Q: What surface of the target does the binder cover?

A: Mainly an aromatic loop and a nearby, partly hydrophobic helix on a YceI-like domain protein from Flavobacterium. All structures and binding effects here are predicted by a model, and none is an experimental result.

Q: These are the starting sequences.

Target: MQTIMKNITYLLLVVISQVSTAQNKMIATSGQIIFEASVPFFEPIKATDSKVMVTYDPKTQMLECVSYIRNFNFELPLMQRQFNENYMESNRYPKAVFKGKIENFVSANADLIPKEYTLTGKMQLHGKSKIISVKAIIQKNANGILLTSHFILDPTDFKIEIPSTIAGKIAKTVTTNLAANLR

Binder: SNEELVEGAAAYGEWFAETGKEVARRRARAAENGGISDDEREYNRLLEEFREHMGRYYERLLRAVEEALANQ

Predicted structure:
């Protein structure tokens, strides 16, 4: 009886310890970034990372997004190779990181009705940093808080050299879509 | 505009021709004594695959040019 009670007590303490390590921060481990670069009359260049880590701390209103450059998938393997080796230099600069504040957002007040917020912070990409300010749509759902954002990046802000394509035209800006369900 | 479409198709055709010349040069190098590395062989394969894809897109672009000119 005493040995059985001690074993049950130990098991309950282990279970309680596992629960007590739960974080107050909200996390998405499968956030998605889709970017698209378009040149008139050419097929758009499109890539997707579906393993984006997004963390939100409601105490500080700080959001962090981490995307590994090698996680971007392209339809055409040569484009993916050139992206990693020639444009992003992913061996040297493996991550895109955003750290910013969701201005005036209180997560306890998240609503089923989508609402627009301003997300302001530092984008680190290709070894360069720039302060950016973008719109984000935040909506509560059954799985937590859905965060989406559509914004434009200029590769030259990050010293990303995009070689000329046909007609000497290349996309001068990149449209970017972020989606993450924070829980 | 139709003028931009025609100019874009012409530039695309020049690019497509130049990449064909590059494929030919890379095939010639691969056939030389000493050959090429496995990495360069893979790059060559990817380049040919990419060019085949862009060739199909080019055919669609040329049809769009023909239709635009027919409607002028």
């Amino acid at each position: 009886m005493q040995t059985i009670m001690k074993n049950i007590t130990y098991l309950l303490l282990v279970v309680i310890s596992q629960v007590s390590t739960a974080q107050n921060k909200m996390i998405a481990t499968s956030g998605q970034i889709i970017f698209e670069a378009s040149v008139p009359f050419f097929e758009p260049i499109k890539a997707t990372d579906s393993k984006v880590m997004v963390t939100y701390d409601p105490k500080t209103q700080m959001l962090e997004c981490v995307s590994y450059i090698r996680n971007f998938n392209f339809e055409l393997p040569l484009m993916q190779r050139q992206f990693n080796e020639n444009y992003m230099e992913s061996n040297r600069y493996p991550k895109a990181v955003f750290k910013g504040k969701i201005e005036n957002f209180v997560s306890a007040n998240a609503d089923l009705i989508p609402k627009e917020y301003t997300l302001t912070g530092k984008m680190q990409l290709h070894g360069k940093s720039k302060i950016i300010s973008v719109k984000a749509i935040i909506q509560k759902n059954a799985n937590g808080i859905l965060l989406t954002s559509h914004f434009i990046l200029d590769p030259t802000d990050f010293k990303i050299e995009i070689p000329s394509t046909i007609a000497g035209k290349i996309a001068k800006t990149v449209t970017t879509n972020l989606a993450a369900n924070l829980r | 505009s139709n003028e931009e479409l025609v100019e874009g198709a012409a530039a695309y055709g020049e690019w497509f021709a130049e990449t064909g010349k590059e494929v030919a040069r890379r095939r010639a190098r691969a056939a030389e004594n000493g050959g090429i590395s496995d990495d360069e062989r893979e790059y060559n394969r990817l380049l040919e695959e990419f060019r085949e894809h862009m060739g199909r897109y080019y055919e669609r672009l040329l049809r769009a040019v023909e239709e635009a000119l027919a409607n002028q």

How do they meet?

A: The binder's first helix lies against target F41, F42 and I166. Its second runs from target R81, past P77, L78, M79 and L76, to the F41–E43 loop.

Q: The first trial is Y43W+L47M. Binder Y43 rests against target L78 and R81, and L47 against L78. What happens?

A: It ranks far worse than the start, with no reliable binding pose. Tryptophan may be too bulky here, but the mutations are not tested separately.

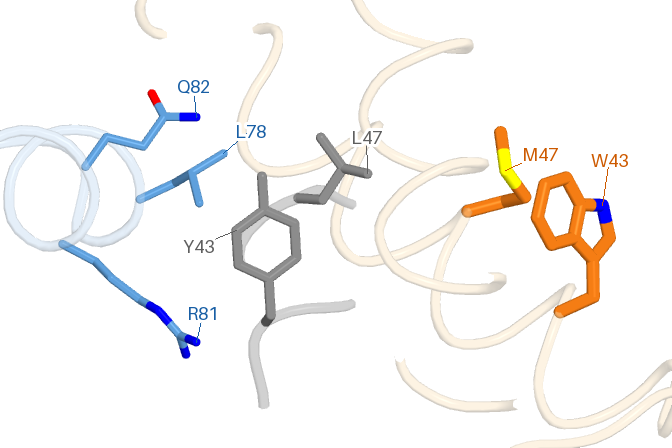
Y43W+L47M overlaid on the earlier pose near target L78, R81 and Q82, with old side chains gray, new ones orange and target residues blue. The close-ups each come from a single predicted structure, whose polar contacts are dashed; the text counts only contacts that most of the models share.

Q: Next is F16Y+D39S. F16 has no lasting target contact, while D39 forms a salt bridge with target R81.

A: The calculation favors the pair, which becomes the best design so far. S39 hydrogen-bonds to R81, including through the backbone, and binder L46 also reaches R81. Serine may position that arginine well, though Y16, still off the interface, could contribute.

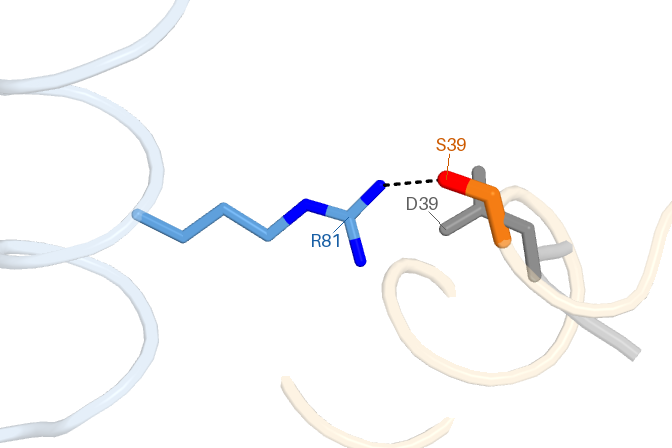
D39S beside target R81.

Q: What about E4A+G8R, where both first-helix residues only graze target F41?

A: A large predicted loss, and the model cannot place the binder reliably. Arginine in place of glycine may crowd the loop, but E4A could share the blame.

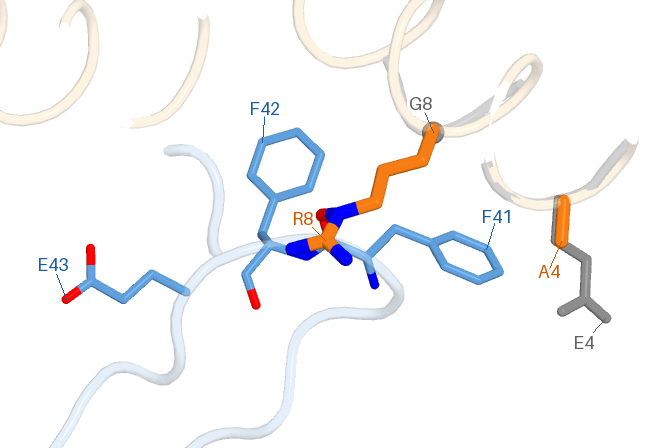
E4A+G8R near target F41, F42 and E43.

Q: And Y43K? The tyrosine now hydrogen-bonds to target Q82, besides contacting L78 and R81.

A: It scores far below the best design so far, without a dependable pose. Lysine probably cannot replace the ring's packing, and it brings positive charge near R81.

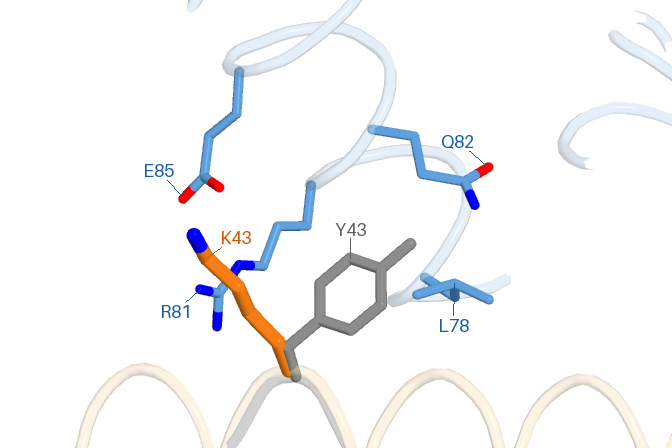
Y43K overlaid on the earlier pose near target L78, R81, Q82 and E85.

Q: E49D shortens a second-helix residue that brushes target P77. How does it fare?

A: It is strongly disfavored by the calculation. D49 still brushes P77, while binder A11, Y12 and W15 lose loop contacts and Y57 gains some. The local contact does not explain this; aspartate's weaker helix propensity might.

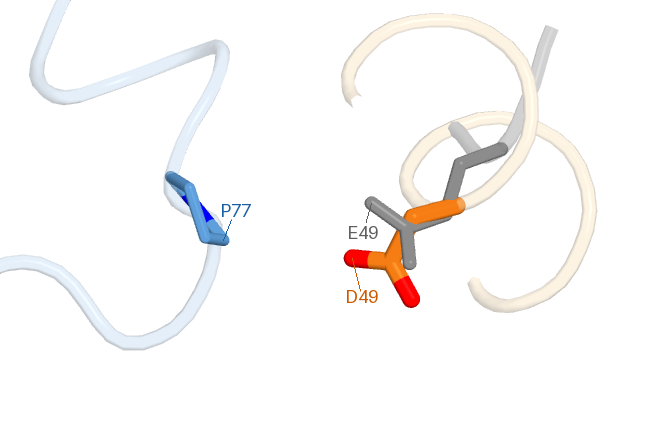
E49D beside target P77.

Q: Then W15L. The tryptophan touches target F42, E43, A167 and G168, and hydrogen-bonds to the T165 backbone.

A: It ranks about level, so W15 stays. Leucine contacts F42 and K169, and binder H53 gains contact with E43. A smaller hydrophobic side chain apparently suffices.

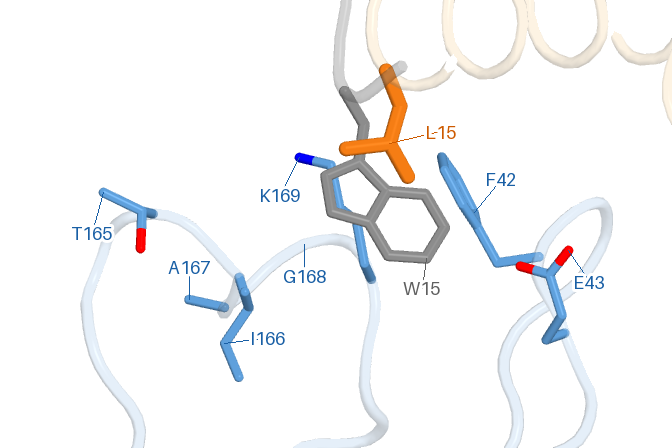
W15L near target F42, E43 and T165–K169.

Q: How about E4T+E49D+Y57F? E4 and E49 skim target F41 and P77 respectively, and Y57 leans on F41.

A: The combination ranks far worse. F57 spans F41 to E43 and binder R60 pairs with E43, but A11, Y12 and W15 lose loop contacts. T4 and D49 remain peripheral. E49D, a large predicted loss alone, is the likeliest cause.

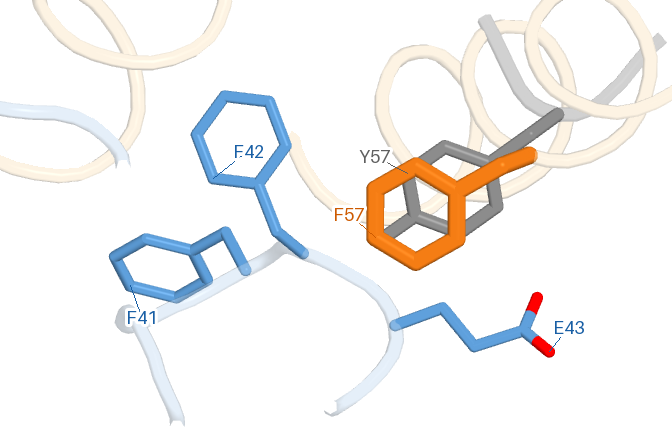
Y57F beside target F41, F42 and E43.

Q: Y57F also appears in F50R+Y57F. Binder F50 lies against target E43, L76, L78 and M79.

A: No clear change is computed, and neither mutation is kept. R50 forms a salt bridge with E43 while still touching L76 and L78, and F57 again spans the loop. Arginine's long stem may stand in for the ring, though opposing effects could cancel.

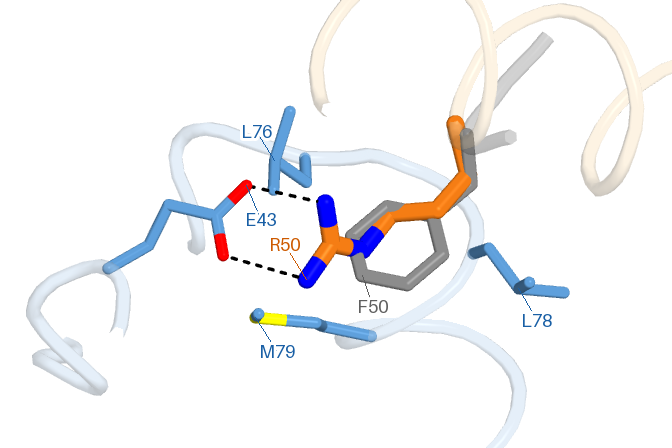
F50R among target E43, L76, L78 and M79.

Q: What does E4V do, given the glutamate's marginal contact with target F41?

A: It brings a predicted gain and is carried forward. Valine settles against F41, plausibly because a nonpolar side chain suits that ring better than a charged one. Elsewhere, binder H53 gains contact with E43 and A11 loses F42.

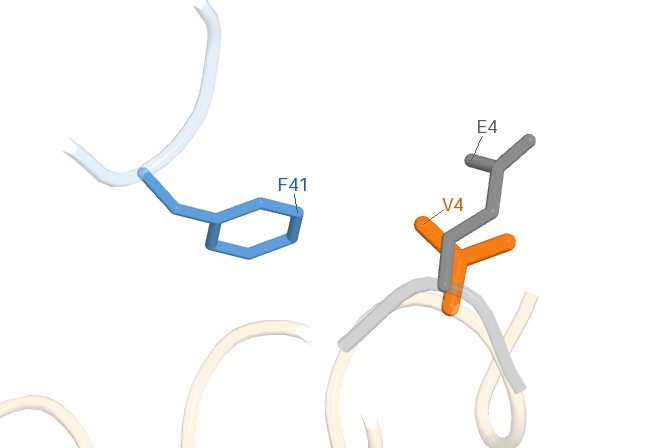
E4V beside target F41.

Q: Now Y43W+L46K. Y43 contacts target L78, R81 and Q82, and L46 covers P77, L78 and R81.

A: This is computed to be highly unfavorable, leaving no trustworthy pose. Lysine would put charge on a hydrophobic patch beside R81, and tryptophan may fit poorly.

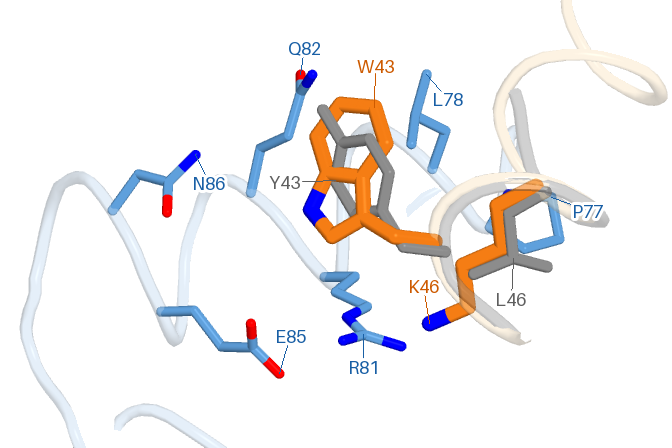
Y43W+L46K overlaid on the earlier pose near target P77, L78, R81, Q82, E85 and N86.

Q: And Y43N+L46A, with smaller side chains at those same positions?

A: It too scores far below the best design so far, and its placement is uncertain. Shrinking both probably leaves L78 poorly covered.

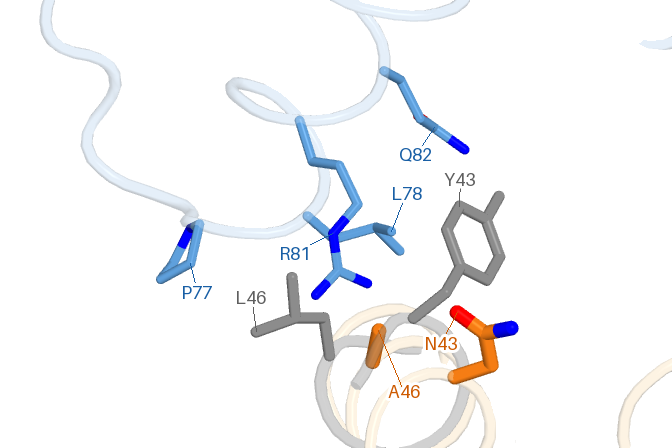
Y43N+L46A near target P77, L78, R81 and Q82.

Q: Next is E42D+R51L+Y57R. Binder E42 grazes target R81, R51 makes no steady contact, and Y57 touches F41 and hydrogen-bonds to its backbone.

A: The trio ranks better and becomes the best design so far. D42 forms a salt bridge with R81, while R57 forms one with E43 and hydrogen-bonds to the F42 backbone. L51 stays off the target, and binder F50 loses M79. Charge pairing probably helps, but no single mutation can be credited.

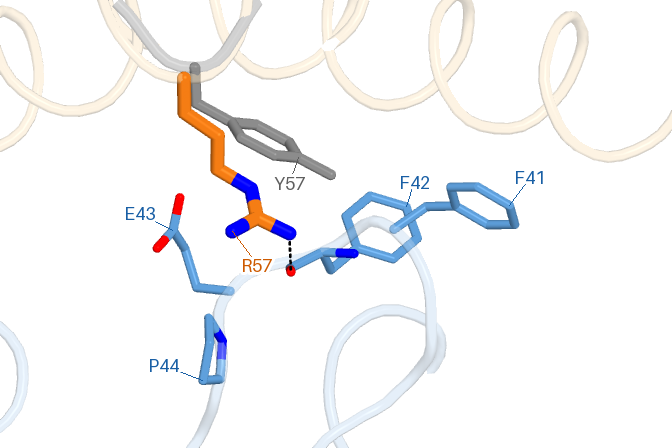
Y57R beside target F41, F42, E43 and P44.

Q: What about Y12I+L46I? Y12 lies on target F42 and E43, hydrogen-bonding to the latter, and L46 covers P77, L78 and R81.

A: The predicted loss is large, with no reliable pose. Isoleucine cannot supply the tyrosine's hydrogen bond, and its branching may fit poorly at either helical position.

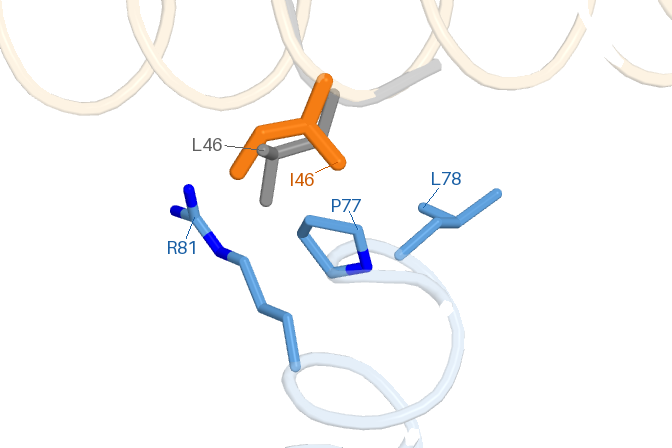
L46I near target P77, L78 and R81.

Q: L5F enlarges a residue resting on target F41. Does that matter?

A: The ranking is essentially unchanged, so L5 stays. Phenylalanine touches the same ring, suggesting that either hydrophobic side chain serves.

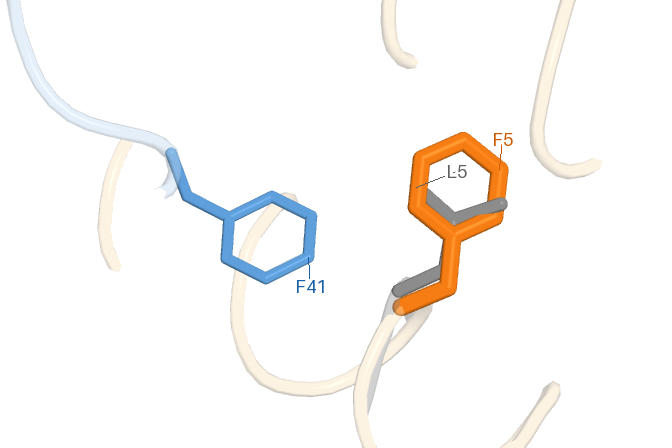
L5F beside target F41.

Q: And A11S+L47F+R57F? A11 and L47 lightly touch target F42 and L78 respectively, and R57 engages E43 and the F42 backbone.

A: The calculation strongly disfavors it. S11 hydrogen-bonds to K169, F47 meets L78, and F57 spans F41 to E43. However, R57's polar bonds disappear, and binder Y12 and W15 lose E43. Added packing may not compensate for those losses, though the mutations' shares are unknown.

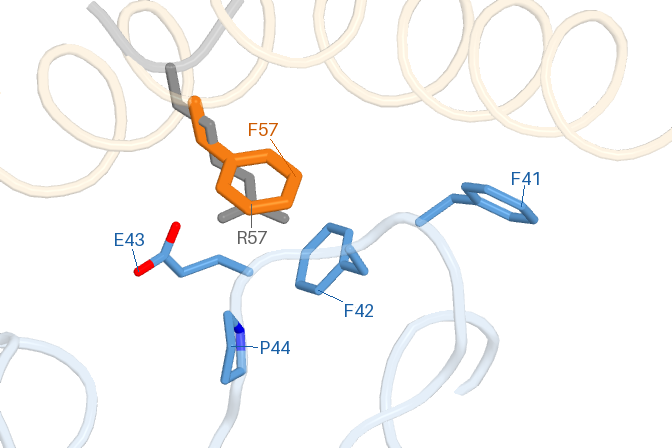
R57F beside target F41, F42, E43 and P44.

Q: Which design is best overall?

A: The one carrying E4V+F16Y+D39S+E42D+R51L+Y57R. It ranks far better than the start, and its interface is predicted with confidence.

Final binder: SNEVLVEGAAAYGEWYAETGKEVARRRARAAENGGISDSERDYNRLLEEFLEHMGRRYERLLRAVEEALANQ

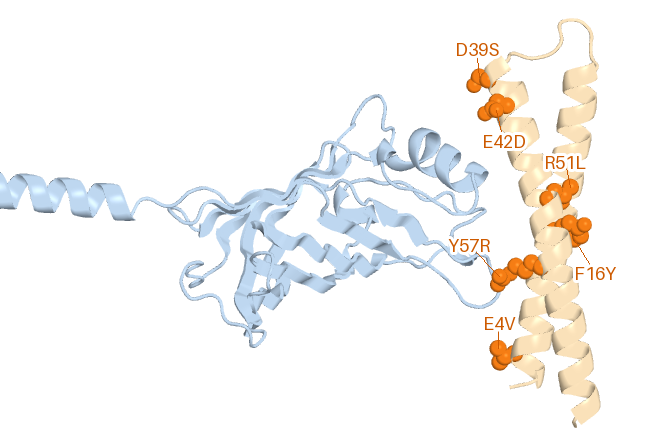
The final complex, with the target pale blue, the binder pale orange and side chains that differ from the start as orange spheres.

Q: What does this target want from a binder?

A: The predictions favor hydrophobic cover with polar partners alongside. Target F41 suits nonpolar residues at binder positions 4 and 5. Target F42 and E43 are met by Y12 and a hydrophobic residue at 15, with H53 and R57 adding polar bonds. On the target's helix, binder Y43 and L46 cover L78, while S39 and D42 engage R81. Binder position 50 needs to reach L76 and L78, which phenylalanine and arginine both appear to do.

The predictions argue against Y43K and E49D, each strongly disfavored alone. Other replacements of Y43, and those of L46, Y12 and G8, also look risky, though that evidence comes only from combined mutations.